# Minibinder substitutions against a SnoaL-like protein

The target was a SnoaL-like domain-containing protein from Streptomycetaceae.

Target sequence: MTSETDPGTAPATQVTAVDTLYAQVQQFYAHQMQLLDSFDAERWADTFTEDAVFDLPALERPVRGRAELAAAVRRTKERQERNREQQRHWVGMLQVQPQPDGTLGTRYYALIYVTPDGGASTVMRMCVIEDVLVPYLGEWRACSRRVTFDG

Starting binder sequence: SAAEEDLEADRAFVRRYKRMRRFMRRNPGTPEERAAFAALREEIQRPLLDQLMFFPRDDLPEEVAED

Computed backbone of the complex, before any changes:
């Protein structure tokens, strides 16, 4: 088989399956974090599977399922409004590892900023997040999330 | 306000829970006491989750207390 490329197909042939996948996962997290930051609890919870497991440090058990996830976001919205401050999630340093079963293991860093009304932004949390993403109807959904806080 | 009182109640509950958890680690107690503590562990999940998503960690002085 000859490996010859022409200028008309160079961008397509230089974009491997891994490169396309990475871009899809980047878009997934951009969307997911913006839903979280706008407190769209239902659409944010929909980016997880119905029985997703969300594990945070210091919890006595993982959060399970969309209902509990959405409820947590709704309570956070109420507290943000009362405290007159804004939280924002910034994520990066993303690694994507395809698995034999068709899922993706991902690992990335998250900075969680808080900005009081009229004040300066400060970092509330620095953490590492490890997810398992599953394909669902042409989209990605998180079935597992484990968060490790620095400190 | 009622919202401020709810937040303070959550914080007090978390502080009390963490104190009891430290004690139970060293003194597990009777089966009845362990079952009561297990029920409390379920009740604390919401306050714990909300503090992790909402409050800075340095607002929880019992988190730095030794076992």
């Amino acid at each position: 088989m000859t490996s010859e490329t022409d200028p008309g197909t160079a961008p397509a042939t230089q974009v491997t399956a891994v490169d396309t996948l990475y871009a899809q996962v980047q878009q997934f997290y951009a969307h997911q974090m913006q839903l979280l930051d706008s407190f769209d609890a239902e659409r944010w919870a929909d980016t997880f599977t119905e029985d997703a497991v969300f594990d945070l440090p210091a919890l006595e058990r993982p959060v399970r399922g969309r209902a509990e996830l959405a409820a947590a976001v709704r309570r956070t919205k109420e507290r943000q409004e009362r405290n007159r401050e804004q939280q924002r999630h910034w994520v990066g340093m993303l690694q994507v590892q395809p698995q034999p079963d068709g899922t993706l293991g991902t690992r990335y860093y998250a900075l969680i900023y808080v900005t009081p009304d009229g004040g300066a932004s400060t970092v509330m949390r620095m953490c590492v997040i490890e997810d398992v993403l599953v394909p669902y109807l042409g989209e990605w959904r998180a079935c597992s999330r484990r968060v490790t806080f620095d400190g | 306000s009622a919202a401020e009182e709810d937040l303070e109640a959550d914080r007090a509950f978390v502080r009390r829970y963490k104190r009891m958890r430290r004690f139970m680690r060293r003194n597990p107690g009777t089966p009845e006491e362990r079952a009561a503590f297990a029920a409390l562990r379920e009740e604390i999940q919401r306050p714990l989750l909300d503090q992790l998503m909402f409050f800075p960690r340095d607002d929880l002085p019992e988190e730095v207390a030794e076992d």

All structures and outcomes were computed, and none was confirmed by experiment.

## Y17R

Substituting Y to R at position 17 was predicted to be very harmful. In the binder's first helix, Y17 had rested against target loop residue E60 and hydrogen-bonded to it. Arginine could in principle pair with that acid, but the mutant could not be placed reliably. The starting design remained the current lead.

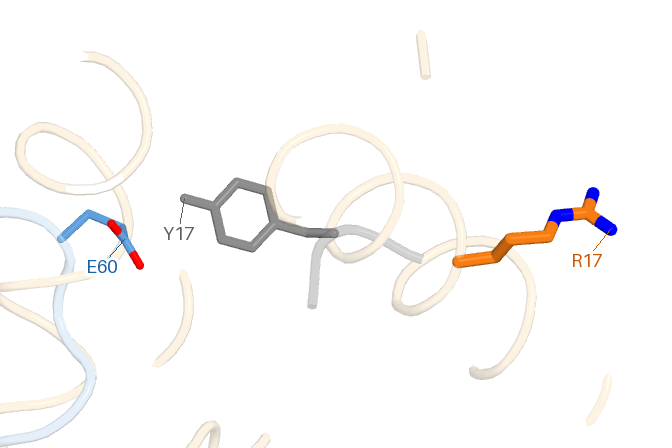
Y17R overlaid on the earlier pose near target E60, with the old side chain gray, the new one orange and target residues blue. Throughout, dashed lines are the polar contacts of just the one model drawn; only those that persist from model to model count as bonds in the text.

## L52K

L to K at position 52, in the second helix, underperformed badly in silico, leaving no dependable pose. The leucine had nestled against target A58, L59 and F149 while its backbone bonded to target R125. This nonpolar patch probably tolerated a charge poorly.

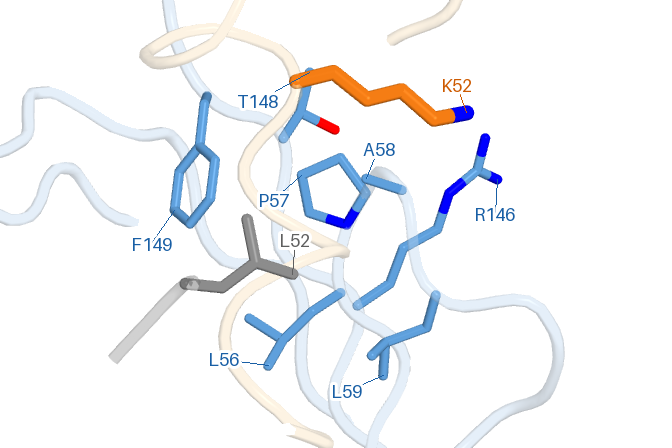
L52K overlaid on the earlier pose near target L56, A58, L59 and F149.

## Q45R and L49F

A mutant combining Q to R at position 45 with L to F at position 49 underperformed in silico. In the second helix, Q45 had hydrogen-bonded to the backbone of target E60 and R61, and L49 had touched target L59, V63 and A72. The new pose was uncertain, and neither substitution could be blamed individually.

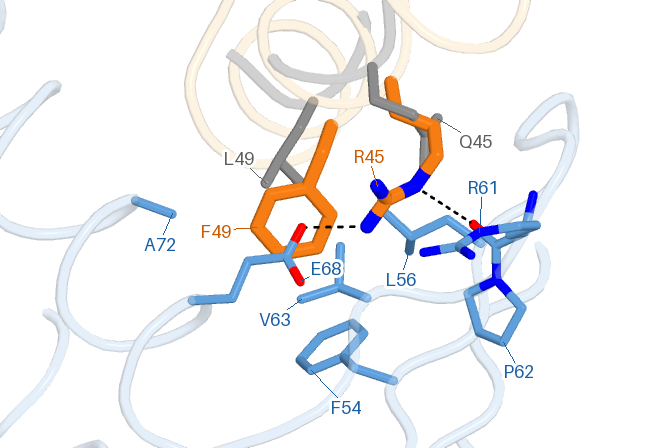
Q45R and L49F near target F54, L56, R61, V63, E68 and A72.

## E42D, L48I and F54L

E to D at position 42, L to I at 48 and F to L at 54 were together predicted to be harmful. These second-helix positions had supplied, respectively, a salt bridge to target R61, contact with target L59, and packing against target R79, Q80 and N83. Shorter or reshaped side chains may have fitted less well, but no reliable pose emerged.

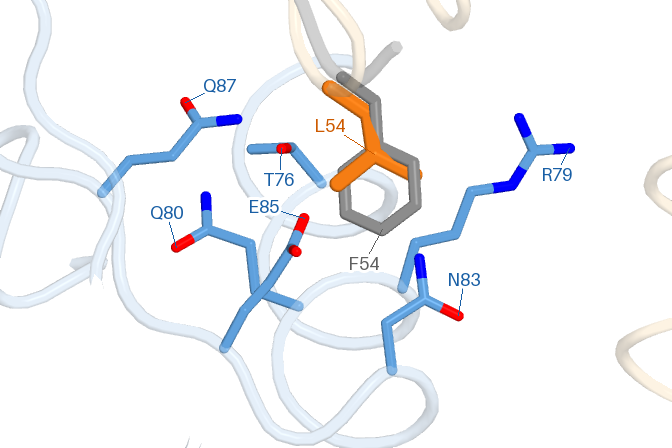
F54L near target T76, R79, Q80 and N83.

## R21I and R41T

Pairing R to I at position 21 with R to T at position 41 was predicted to do substantial harm. The arginines, one from each of the first two helices, had both formed salt bridges with target E60. Removing both charges plausibly explained why the model found no convincing placement.

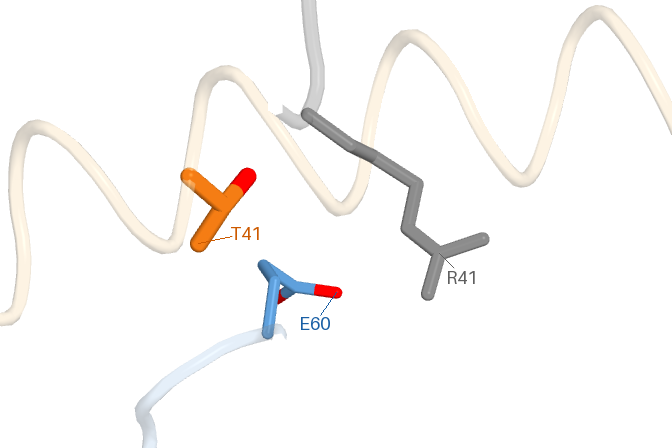
R41T overlaid on the earlier pose near target E60.

## L49F, F55R and R57P

L to F at position 49, F to R at 55 and R to P at 57 jointly outperformed the current lead in silico. Binder F49 kept the leucine's partners and also reached target F54 and L56, suggesting that the ring filled this hydrophobic patch more fully. In the binder's loop, R55 preserved a backbone bond to target R125 and lay against target R79 despite their like charges. P57 retained contact with target R125 without the former positive charge.

Elsewhere, binder D6 gained a salt bridge to target R79, and binder P56 met target M124. All three substitutions were carried forward, with their individual contributions unresolved.

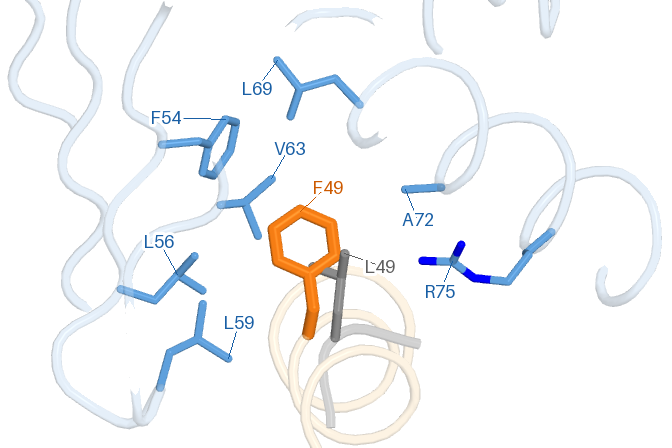
L49F near target F54, L56, L59, V63 and A72.

## E42Q, R55D and P57Y

The mutant with E to Q at position 42, R to D at 55 and P to Y at 57 underperformed by a wide margin in silico. It neutralized the binder's partner for target R61, reversed the charge beside target R79 and replaced the rigid proline against target R125. Aspartate might have seemed a natural match for R79, but the combination yielded no trustworthy pose.

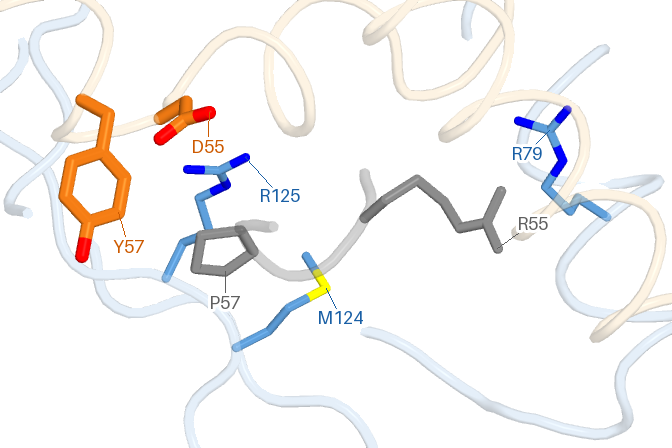
R55D and P57Y overlaid on the earlier pose near target R79, M124 and R125.

## Q45M, L52F and R55I

Q to M at position 45, L to F at 52 and R to I at 55 were collectively predicted to be very harmful, and the placement became uncertain. Methionine could not reproduce the glutamine's hydrogen bonds to the target backbone, and isoleucine removed the charge at binder position 55. Phenylalanine may also have crowded the leucine's niche among target L56, A58, L59 and F149.

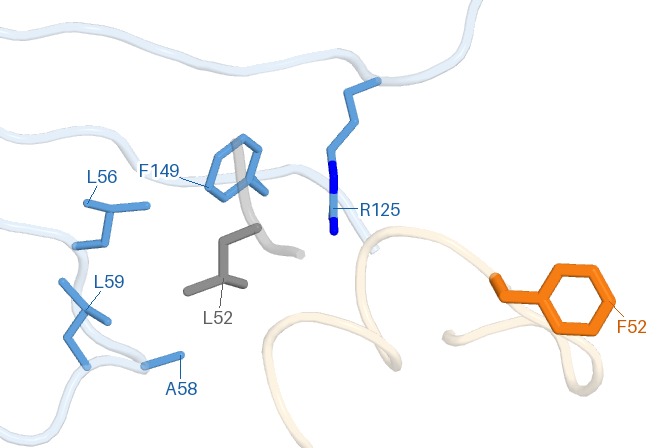
L52F overlaid on the earlier pose near target L56, A58, L59 and F149.

## Q45R

On its own, Q to R at position 45 severely underperformed in silico, without a credible pose. The compact, neutral glutamine had bonded to the backbone of target E60 and R61. A longer, positive side chain probably suited that spot beside R61 poorly.

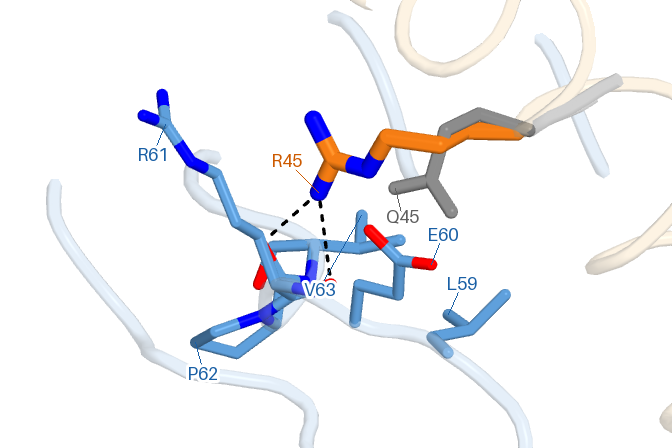
Q45R near the target segment from L59 to V63.

## D10W and F54S

Substituting D to W at position 10 and F to S at position 54 was predicted to be strongly harmful. Binder D10, in the first helix, had formed a salt bridge with target R79, and binder F54 had by now settled against target A72 and T76. Losing both the charge and the ring's bulk could account for the unresolved pose.

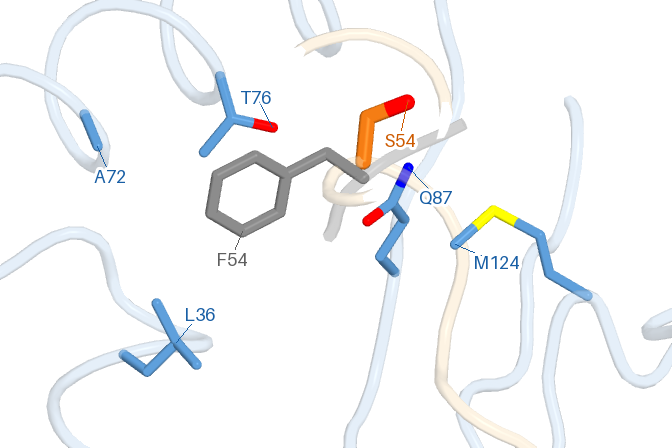
F54S overlaid on the earlier pose near target L36, A72, T76 and Q87.

## P47W

The P to W substitution at position 47 greatly outperformed the current lead in silico and was carried forward. Neither residue touched the target consistently. Proline disrupts helical hydrogen bonding, so its removal may have let the second helix adopt a better shape.

Binder A2, D6 and F54 gained packing against target R82, R79 and L36, respectively. Binder Y17 and R21 lost their links to target E60, which were evidently dispensable in this arrangement.

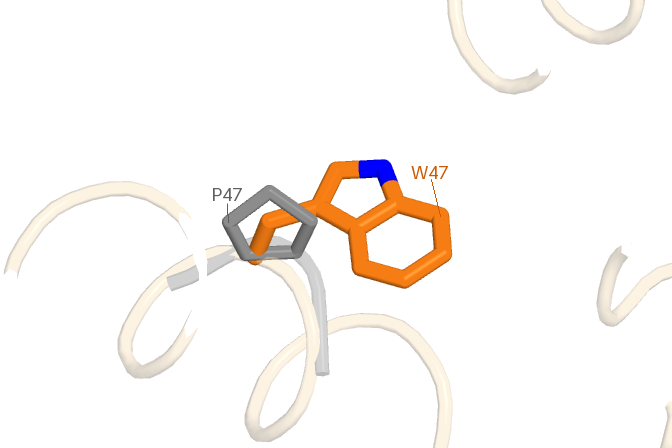
P47W, with no target residue close enough to be drawn.

## Q45R with W47 present

In the tryptophan-bearing lead, Q to R at position 45 was predicted to be harmful. The arginine traded the glutamine's bond to the target E60 backbone for one to target P62, and formed a salt bridge with target E68. It also pressed against the like-charged target R61, while binder R55 lost a salt bridge the current lead had made with target E85. The new pairings apparently did not offset these costs.

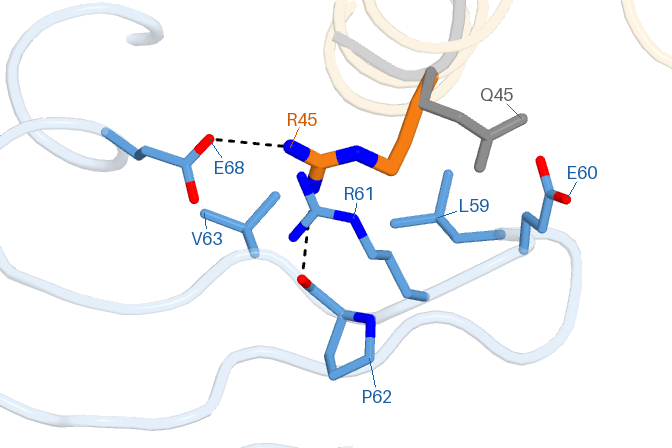
Q45R near target E60, R61, P62 and E68.

## A2M and F54L

A to M at position 2 together with F to L at position 54 underperformed markedly in silico. Binder M2 touched target R82 just as alanine had. Binder L54, however, gave up the ring's contact with target L36 and lay against target T76, R79 and Q80, its backbone bond switching from target Q87 to R125. Neighboring binder contacts shifted too, suggesting that the ring had helped seat this segment.

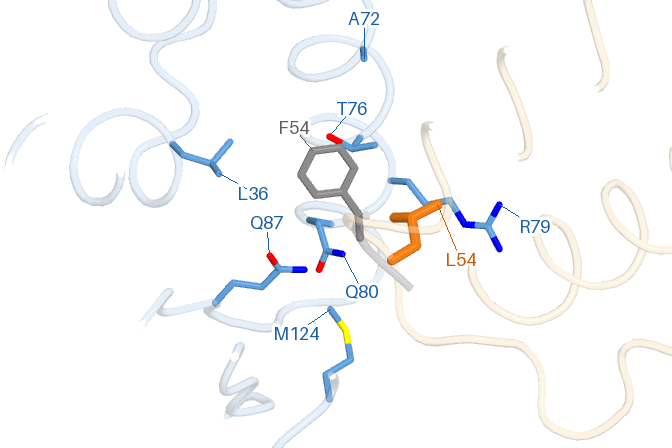
F54L near target L36, T76, R79, Q80 and Q87.

## L7F and P56I

The prediction for L to F at position 7 with P to I at position 56 was harmful. Binder position 7 still only grazed target R79, and position 56 still met target M124. Binder R55 lost its salt bridge to target E85, perhaps because the loop was less constrained without proline.

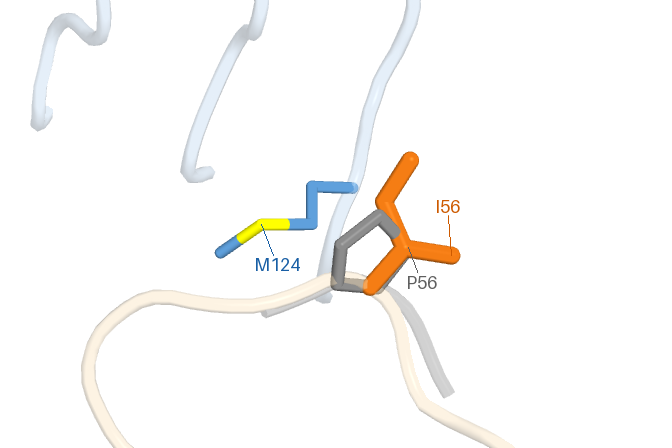
P56I near target M124.

## R41K, F49V and M53V

Combining R to K at position 41, F to V at 49 and M to V at 53 was predicted to be highly harmful and gave no reliable placement. Lysine preserved the charge that had paired with target E60. The valines, though, were smaller than the residues that had covered target F54 and L56, and may have underfilled that patch or weakened the binder's helix.

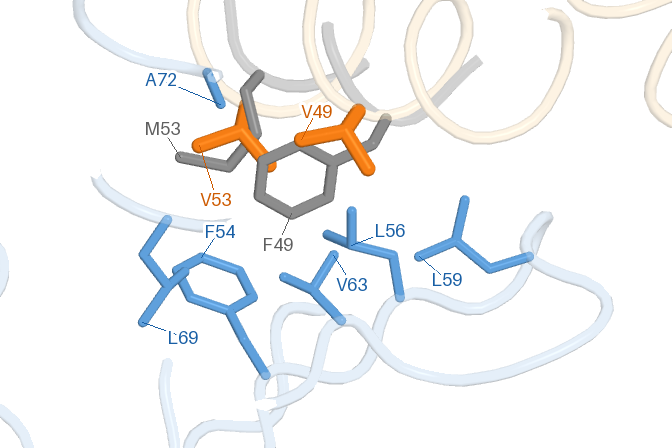
F49V and M53V near target F54, L56, L59, V63 and A72.

## L7H and D50E

L to H at position 7 plus D to E at position 50 underperformed in silico. Binder H7 made no lasting contact, whereas binder E50 kept the salt bridge to target R75 and added packing against it and target A72. Possibly outweighing that gain, binder Q51 lost its backbone bond to target R125, and binder R55 parted from target R79 and E85.

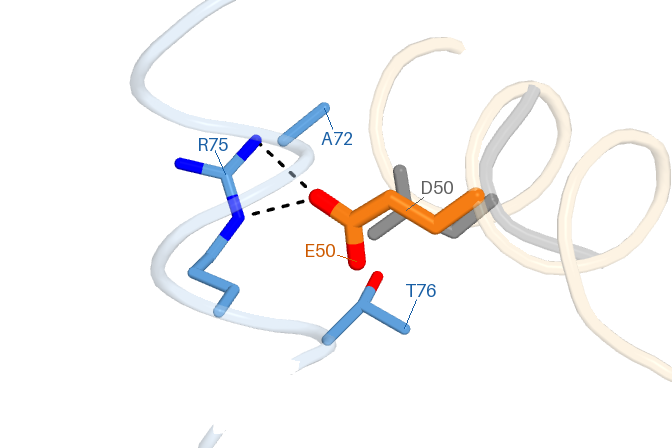
D50E near target A72, R75 and T76.

## E62R and E66A

E to R at position 62 with E to A at position 66 was predicted to be helpful, and both were carried forward. These sites, in the binder's third helix and tail, had no persistent target contact before or after. The binder became less negative and its R46 came to rest against target R75, but the contacts did not explain the improvement.

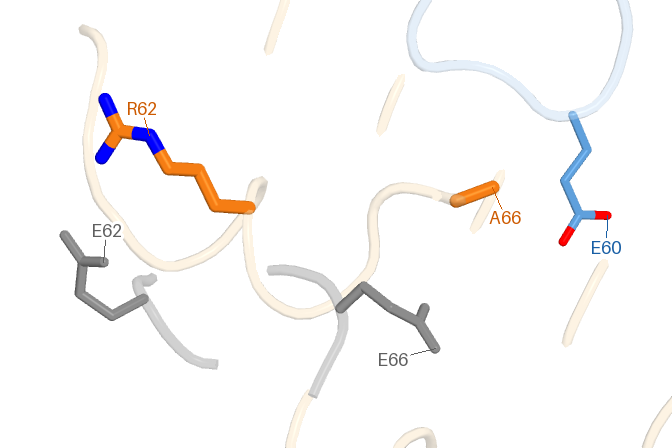
E62R and E66A, with the old binder overlaid on the new pose and target E60 drawn.

## E42D, Q45K and P57D

A mutant bearing E to D at position 42, Q to K at 45 and P to D at 57 heavily underperformed in silico. Binder D42 lost a marginal contact with target R61, and binder K45 moved from target E60 to P62 and V63. Binder D57 left target R125 despite their opposite charges. The links from binder Q51 to target R125 and binder R55 to target E85 also disappeared, suggesting loosening at several points.

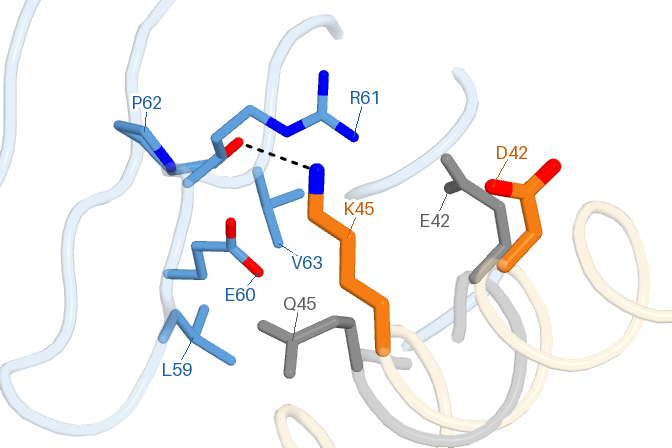
Q45K and E42D near target E60, R61, P62 and V63.

## A3Q and F49W

A to Q at position 3 alongside F to W at position 49 was predicted to be harmful. Binder Q3 merely brushed target N83, to which the alanine's backbone had bonded. Binder W49 reached the same partners as phenylalanine, but binder Q51 lost its bond to target R125 and binder R55 its packing against target R79. The larger ring may have displaced the segment, although its effect was not isolated.

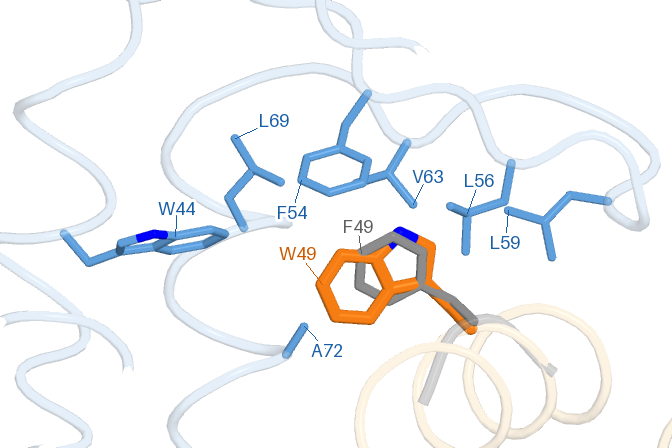
F49W near target F54, L56, L59, V63 and A72.

## Final design and target preferences

The best design carried P47W, L49F, F55R, R57P, E62R and E66A. It far outperformed the starting design in silico and had a confidently predicted interface.

Final binder sequence: SAAEEDLEADRAFVRRYKRMRRFMRRNPGTPEERAAFAALREEIQRWLFDQLMFRPPDDLPREVAAD

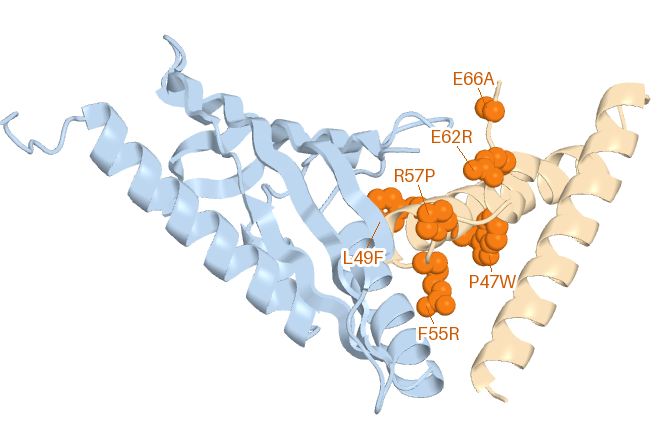
The final complex, with the target pale blue, the binder pale orange and side chains that differ from the start as orange spheres.

The predictions favored a well-fitted hydrophobic center, with binder L48, F49, L52 and M53 covering target F54, L56, L59, V63, A72 and F149, and binder F54 reaching target L36 and T76. Backbone bonds from binder positions 51, 52 and 55 to target R125, and from 54 to target Q87, accompanied this packing. Tryptophan was strongly preferred to proline at position 47, outside the interface.

Around that center, the favored design placed binder acids D6, D10 and D50 against target R79, R82 and R75, and binder arginines R41 and R55 against target E60 and E85. It kept neutral Q45 on the target's loop backbone and prolines at 56 and 57 against target M124 and R125.

The predictions argued most directly against lysine at binder position 52, arginine at 45 and, in the starting design, arginine at 17. Smaller residues at 49, 53 or 54 and larger rings at 49 or 52 were also disfavored, although only in combination with other substitutions.